# Minibinder substitutions against a Rieske iron-sulfur subunit

The target is the cytochrome bc1 complex Rieske iron-sulfur subunit from Streptomyces chumphonensis.

Target sequence: MTRDEQRHPRRRTALRGAAAGAALAAGGSALSGCGRPGETATPPPSTPTAPVELGAADEVPVGGAHAFRDAKVVVSQPEPGRYRAFSAVCTHEGCAMFALRESAIVCSCHGSSFDTTTGEVLTGPAREPLPEIPVRVEGDGLVAG

Starting binder sequence: QDMYMFREDEKGDWSVYNFSAMRKVLEKRSPELLKEFKEMEKRYEKYLESGNYSEEEEKKFFKEYEEINKKLRAQ

Predicted starting complex, target first:
Amino acid sequence: MTRDEQRHPRRRTALRGAAAGAALAAGGSALSGCGRPGETATPPPSTPTAPVELGAADEVPVGGAHAFRDAKVVVSQPEPGRYRAFSAVCTHEGCAMFALRESAIVCSCHGSSFDTTTGEVLTGPAREPLPEIPVRVEGDGLVAG
Amino acid sequence: QDMYMFREDEKGDWSVYNFSAMRKVLEKRSPELLKEFKEMEKRYEKYLESGNYSEEEEKKFFKEYEEINKKLRAQ
Repeated sequence: MTRDEQRHPRRRTALRGAAAGAALAAGGSALSGCGRPGETATPPPSTPTAPVELGAADEVPVGGAHAFRDAKVVVSQPEPGRYRAFSAVCTHEGCAMFALRESAIVCSCHGSSFDTTTGEVLTGPAREPLPEIPVRVEGDGLVAG
Repeated sequence: QDMYMFREDEKGDWSVYNFSAMRKVLEKRSPELLKEFKEMEKRYEKYLESGNYSEEEEKKFFKEYEEINKKLRAQ
């Protein structure tokens, strides 16, 4: 038995359990995180209001996806040089998302998940798709917005 | 189902690599790279089936995947 087998939850192979633990931690604290009606503040922006430099375009795998945590944008590259970007702000309660699981980005607040290529809801409680954000290549980098 | 490889970079940003999606791209774009990719895909599948996880082996597969990616970008 190797030590690597004892650390499988962090492996980057088809380890389905690696992200599942985050979804199960949403017990009582998730309820306290839900939006309260008395909050009249403007919802957090779900999309950039001005162009944002994300990072290197080659960080997005061909046929895969990359979550740019700081910008709150997830980008997929379904064809070489063709990028699709979506807000990584969950449409349920505005939680930022950064965990990827197979073809999805997953919200740790209440377990919503969204397809990284289309932005469609895969698992509720969210009911609206992620907003698509215009994205382009400038030099070696990606710019969203 | 599809086979996936996941990587977290030093900033904590996640990437996912979808083998099936990449194979479909290569089928359209490069028969030469597709052949190389299918050989790697077979070895990765056997690696997963072995149950003998190794960070060193995962880094090698990641580097090999990225080399195919680079060759594709250069076309």

All structures and effects described here come from computer predictions, not measurements.

## Round 1: R to E at position 7, D to E at position 13

Q: Binder R7, on strand 1, has no stable target contact, while D13, on strand 2, touches target H66 and A67 and hydrogen-bonds to the R69 backbone. What if both become glutamate?

A: Predicted affinity hardly moves, so the starting binder remains the working design. In a shifted pose, E7 forms salt bridges with target R10 and R12, and E13 hydrogen-bonds to target H66. E13 also nears the negative target E59, which may offset those gains.

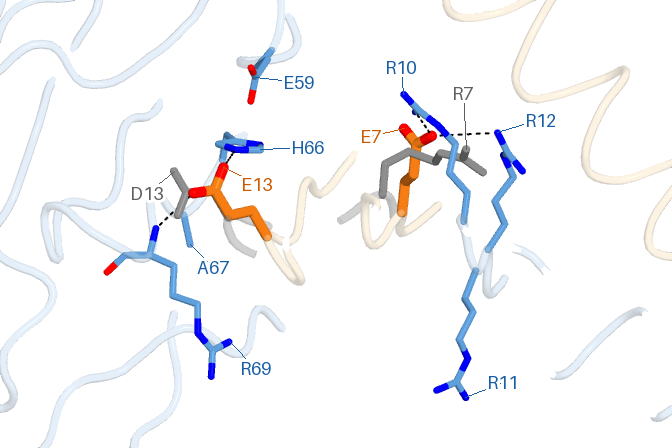
R to E at position 7 and D to E at position 13 near target R10, R12, E59, H66 and R69, with old side chains gray, new ones orange and target residues blue. In every panel, a dashed line is a polar contact in that particular model; the text goes by what most predictions agree on, which may be fewer bonds.

## Round 2: E to A at position 8

Q: Binder E8, on strand 1, makes no lasting contact with the target. What does alanine do here?

A: The predicted effect is neutral, and E8 stays. Alanine also finds no partner, though the binder moves and its D13 leaves target A67.

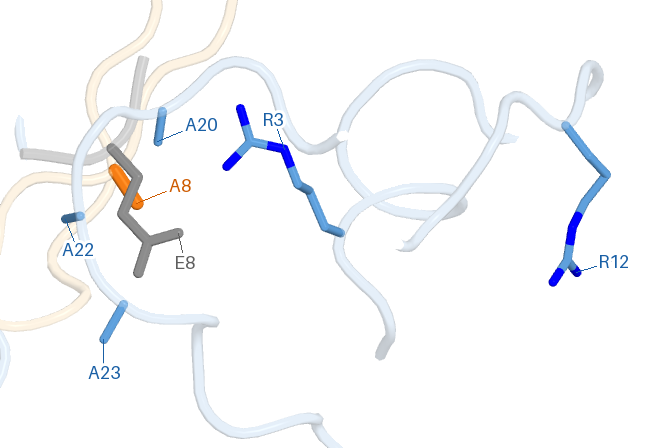
E to A at position 8, with target R3, R12 and A20.

## Round 3: K to H at position 11, D to V at position 13

Q: Binder K11 sits in a loop without a steady partner, and D13 meets target H66, A67 and R69. How do histidine and valine fare?

A: The pair is expected to reduce affinity and is dropped. H11 only grazes the target, while V13 makes a backbone hydrogen bond with target L100 and displaced binder W14 loses that leucine. This rearrangement may be the cost, but neither substitution can be singled out.

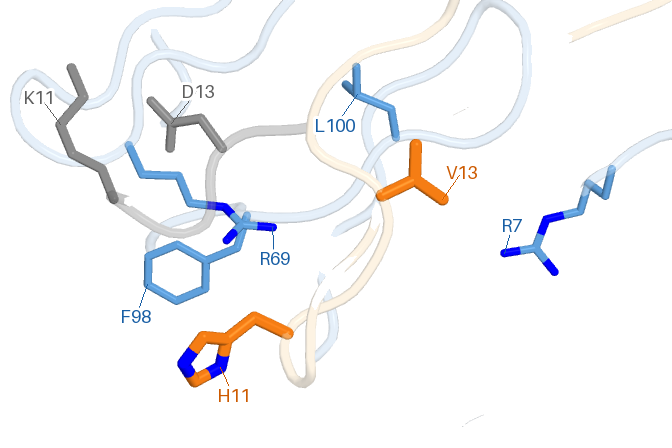
K to H at position 11 and D to V at position 13 near target R69, F98 and L100, with the old binder overlaid on the new pose.

## Round 4: S to P at position 15

Q: On strand 2, binder S15 touches target P61 and hydrogen-bonds to H66 and the E59 backbone. What happens with proline?

A: It is expected to hurt badly and is discarded. The binder can no longer be placed reliably. Proline lacks both a hydroxyl and a backbone NH, and it probably distorts the strand whose W14 and V16 pair with target A67 and A65.

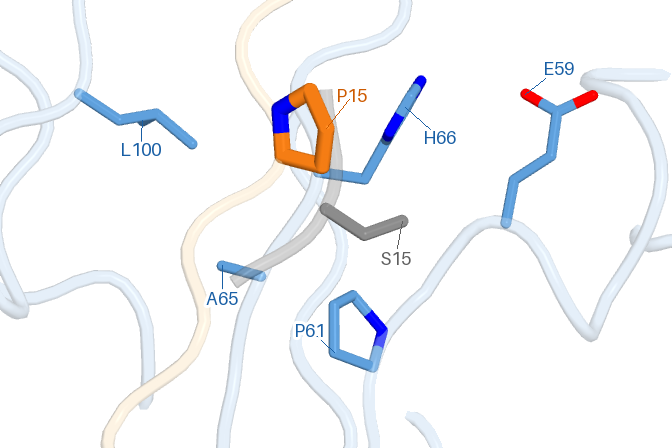
S to P at position 15, with target E59, P61, A65 and H66.

## Round 5: F to L at position 6, D to Y at position 13

Q: Binder F6, on strand 1, rests against target R101 and E102, and D13 lies by target H66, A67 and R69. What do leucine and tyrosine bring?

A: The predicted effect is negative, so neither is kept. L6 touches target P9 and L100 instead, while Y13 hydrogen-bonds to target D70 but lacks the bond to the R69 backbone. Either loss of original contacts could be responsible.

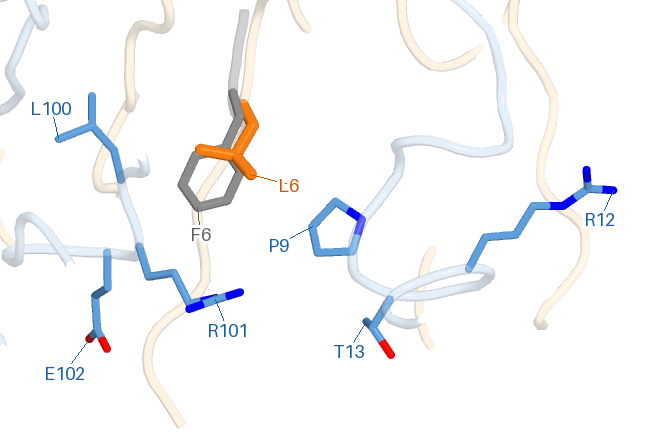
F to L at position 6, with target P9, L100, R101 and E102.

## Round 6: G to A at position 51

Q: Binder G51 is a loop residue with no regular target contact. Does an added methyl group matter?

A: No real change in affinity is expected, and glycine stays. The pose alters, but alanine likewise engages nothing on the target.

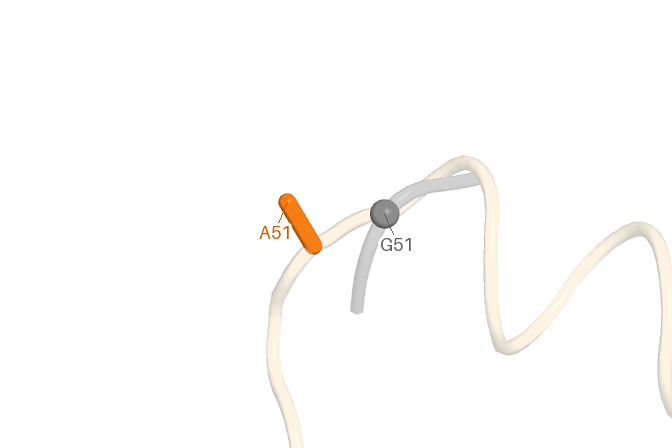
G to A at position 51, with no target residue near enough to draw.

## Round 7: R to K at position 73

Q: Binder R73, on helix 3, leans against target D58. How does lysine compare?

A: The two are predicted to bind about equally, so arginine remains. K73 only brushes target V62, Q77 and Y83. The repositioned binder gains a salt bridge from its R29 to target E79, which may compensate.

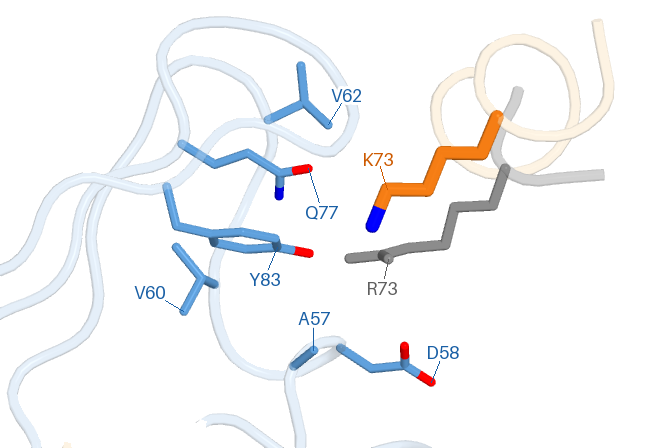
R to K at position 73, with target D58, V62, Q77 and Y83.

## Round 8: D to W at position 13, K to N at position 28

Q: Binder D13 contacts target H66, A67 and R69, and K28, on helix 1, forms a salt bridge with target E79. What follows from tryptophan and asparagine?

A: Together they are expected to reduce affinity sharply and are set aside. No trustworthy bound arrangement emerges. Tryptophan may crowd the strand pairing, and neutral asparagine cannot form a salt bridge, but their shares are unknown.

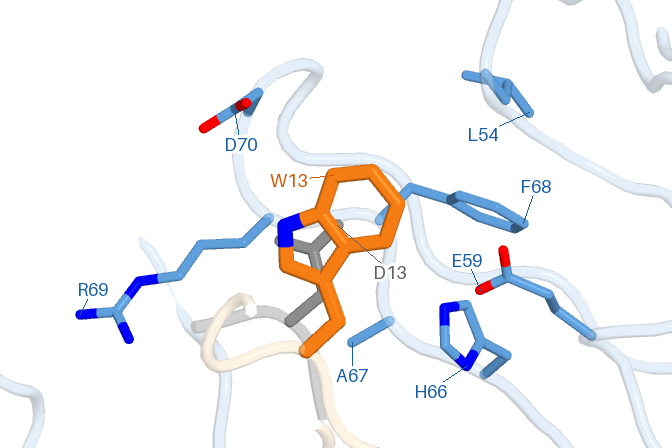
D to W at position 13, with target H66, A67, F68 and R69.

## Round 9: E to Q at position 55

Q: Binder E55, on helix 3, has no consistent target partner. What does removing its charge do?

A: Modelled affinity stays about level, and the working design is unchanged. The binder settles differently, but glutamine makes no lasting contact either.

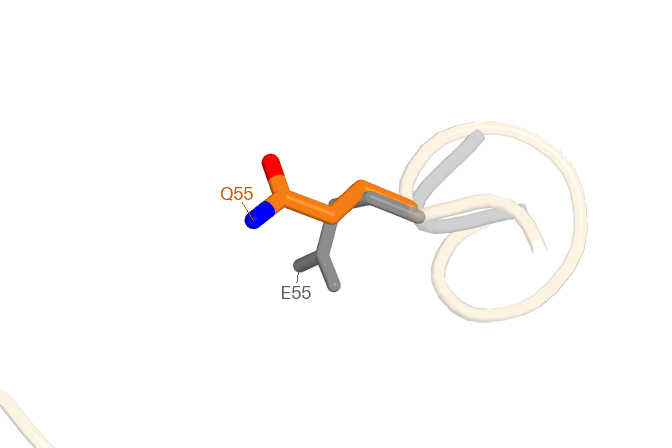
E to Q at position 55, with the old binder overlaid on the new pose and no target residue within drawing range.

## Round 10: S to R at position 54

Q: Binder S54, in a loop, does not steadily touch the target. What about a long, positive side chain?

A: Arginine is expected neither to help nor to hurt, and is not adopted. It finds no stable partner, and in the shifted pose binder S15 loses its bond to the target E59 backbone.

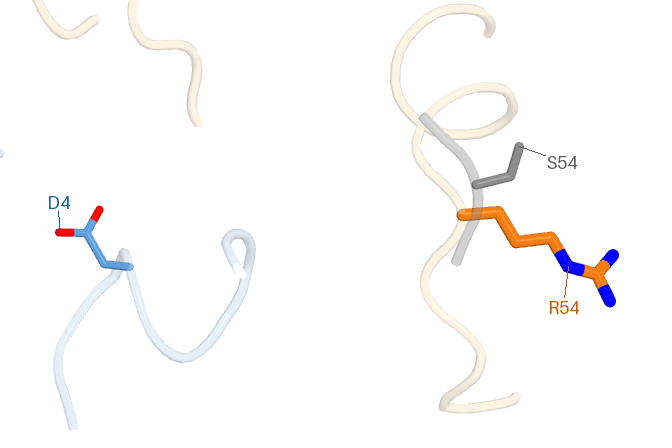
S to R at position 54, with target D4.

## Round 11: F to K at position 6

Q: Binder F6 lies against target R101 and E102. How does lysine do there?

A: The predicted effect is negligible, so F6 stays. K6 hydrogen-bonds to the target L100 backbone. As the binder moves, its R73 gains a salt bridge with target D58 and its V16 leaves target A65. These trades may cancel, and the aromatic ring appears dispensable.

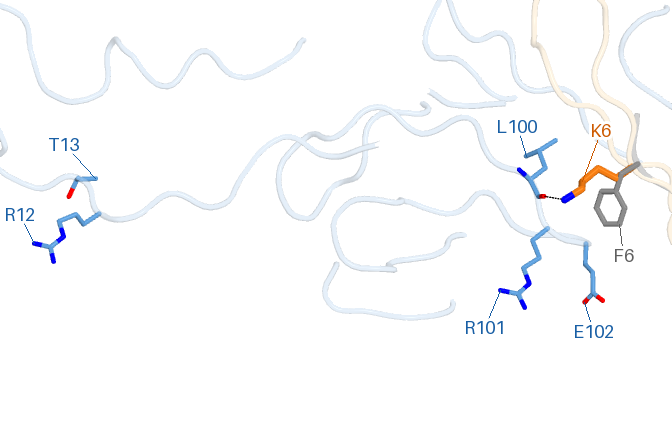
F to K at position 6, with target L100, R101 and E102.

## Round 12: F to E at position 6

Q: What if binder F6, beside target R101 and E102, becomes glutamate?

A: This substitution is expected to enhance affinity and enters the working design. E6 touches target R101 and hydrogen-bonds to the E102 backbone. With the pose adjusted, binder K11 forms a salt bridge with target E59, W14 reaches F98 and D13 bonds to H66, although S15 releases the E59 backbone. A negative charge may suit the neighborhood of R101 better than lysine does, and the indirect gains may contribute.

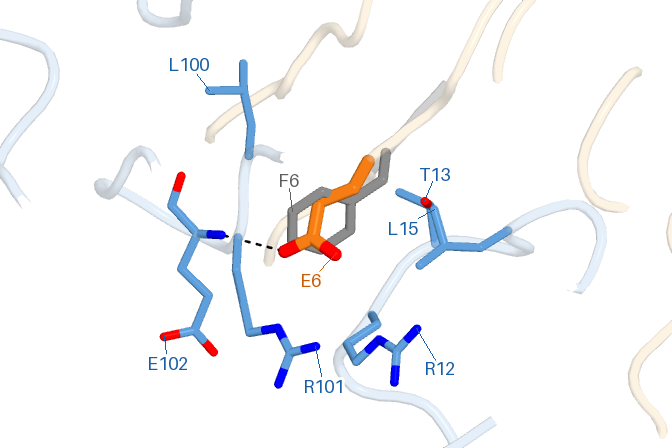
F to E at position 6, with target L100, R101 and E102.

## Round 13: V to P at position 25, F to M at position 62

Q: Binder V25, on helix 1, nestles against target V62 and P80, while binder F62, on helix 3, has no stable target contact. What do proline and methionine do?

A: The predicted effect is strongly negative, and both are dropped. P25 keeps valine's partners and M62 gains none, but the binder shifts, losing its contacts with target R101, E59 and F98 through E6, K11 and W14. Proline may bend the helix, or losing phenylalanine may unsettle the binder's fold.

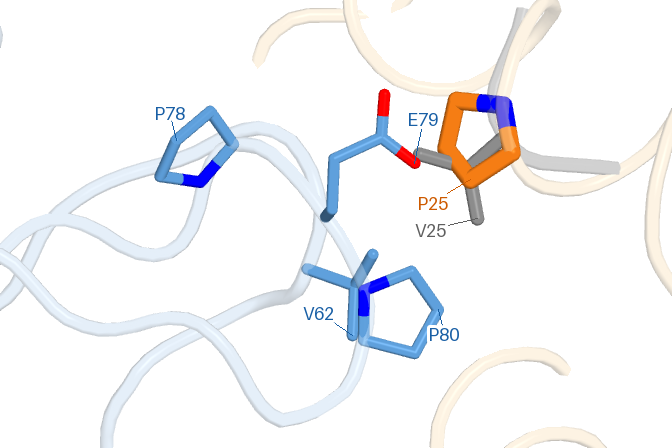
V to P at position 25 near target V62, E79 and P80, with the old binder overlaid on the new pose.

## Round 14: E to M at position 66

Q: Binder E66, on helix 3, holds no steady contact with the target. How does methionine fare?

A: It is expected to help and joins the working design. M66 settles against target P61, which binder S15 no longer touches. Binder Y65 gains a hydrogen bond to the target V62 backbone, and binder N69 meets that valine. A flexible nonpolar chain probably suits the proline ring better than a charged one.

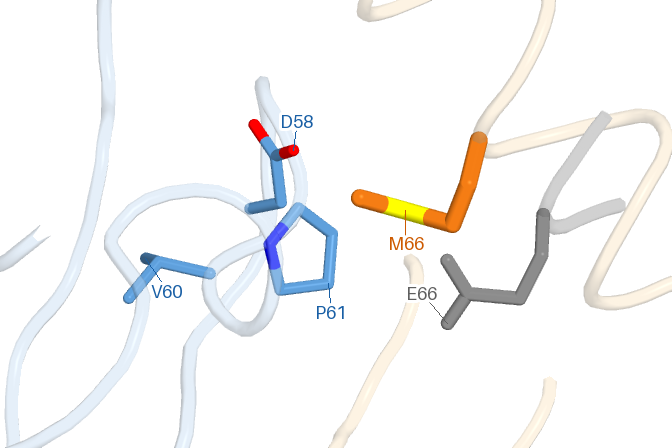
E to M at position 66, with target D58, V60 and P61.

## Round 15: R to D at position 73

Q: Binder R73 now forms a salt bridge with target D58 and a hydrogen bond with Y83. What does reversing its charge do?

A: Aspartate is expected to reduce affinity, so arginine stays. D73 loses both interactions, probably because it is short and carries the same charge as D58. The earlier tolerance of lysine fits a preference for a long, positive side chain.

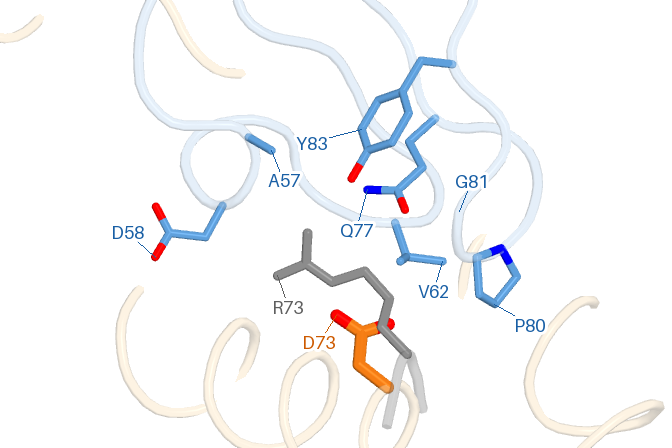
R to D at position 73, with target D58, Q77 and Y83.

## Round 16: K to R at position 28, N to S at position 69

Q: Binder K28 forms a salt bridge with target E79, and binder N69, on helix 3, touches target V62 and hydrogen-bonds to its backbone. What comes of arginine and serine?

A: The predicted effect is positive, and both are carried forward. R28 and S69 make the same contacts as their predecessors, so the contacts do not explain the gain, and neither substitution can be credited alone.

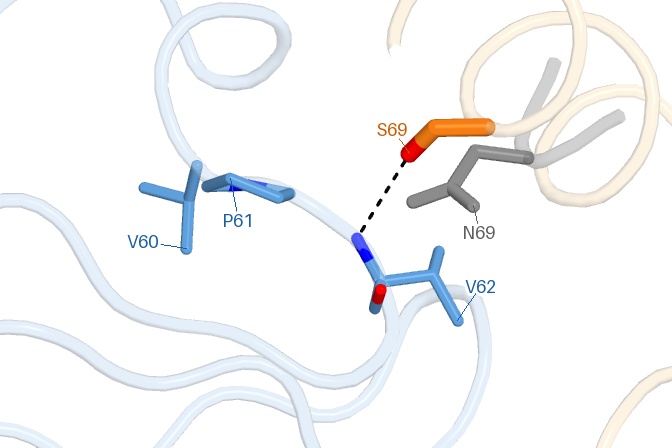
N to S at position 69, with target V60, P61 and V62.

## Round 17: S to T at position 15, Y to F at position 17

Q: On strand 2, binder S15 hydrogen-bonds to target H66, and Y17 rests on target P61. How do threonine and phenylalanine compare?

A: Expected affinity is much the same, so the working design stands. T15 keeps the hydrogen bond, and both new residues touch P61, suggesting that a hydroxyl and a ring suffice. The binder shifts, however, and its E6 loses target R101 and E102.

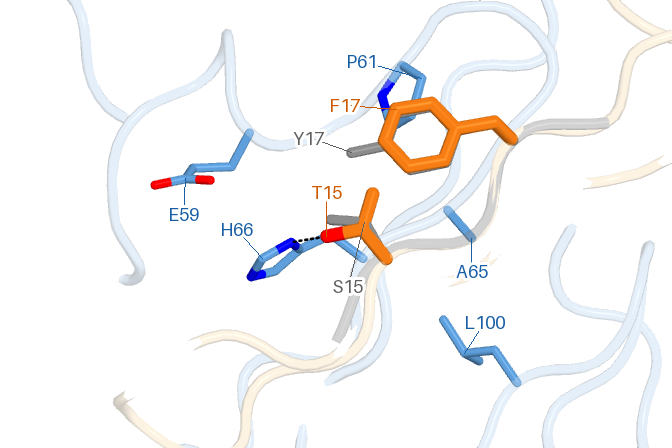
S to T at position 15 and Y to F at position 17 near target P61 and H66, with the old binder overlaid on the new pose.

## The resulting design

The best design carries F to E at position 6, K to R at position 28, E to M at position 66 and N to S at position 69. It is predicted to bind far better than the starting binder, with a confidently modelled interface.

Final sequence: QDMYMEREDEKGDWSVYNFSAMRKVLERRSPELLKEFKEMEKRYEKYLESGNYSEEEEKKFFKEYMEISKKLRAQ

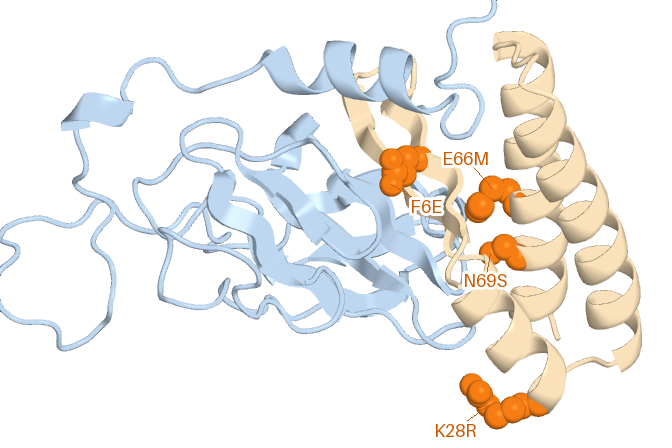
The final complex, with the target pale blue, the binder pale orange and side chains that differ from the start as orange spheres.

## What the target wants from a binder

The predictions favor an intact binder strand 2, with W14 and V16 pairing with the target backbone at A67 and A65 and laying nonpolar side chains against L100. They favor a small hydroxyl residue at binder position 15, toward target H66, and an acidic one at 13. At binder position 6, beside target R101, glutamate does best of those tried.

Around target P61, V62 and P80, the favored design offers nonpolar surface from binder Y17, M22, V25, M66 and L72, while Y65 and S69 hydrogen-bond to the V62 backbone. Positive binder residues meet the target's acids: K11 faces E59, R28 and R29 face E79, and R73 faces D58.

The predictions argue against proline at binder position 15 and aspartate at 73. Proline at 25, methionine at 62, asparagine at 28, leucine at 6, histidine at 11, and valine, tyrosine or tryptophan at 13 also warrant caution, though each appears only in a paired substitution. The changes tried at binder positions 8, 51, 54 and 55, which make no stable target contact, offer no predicted gain.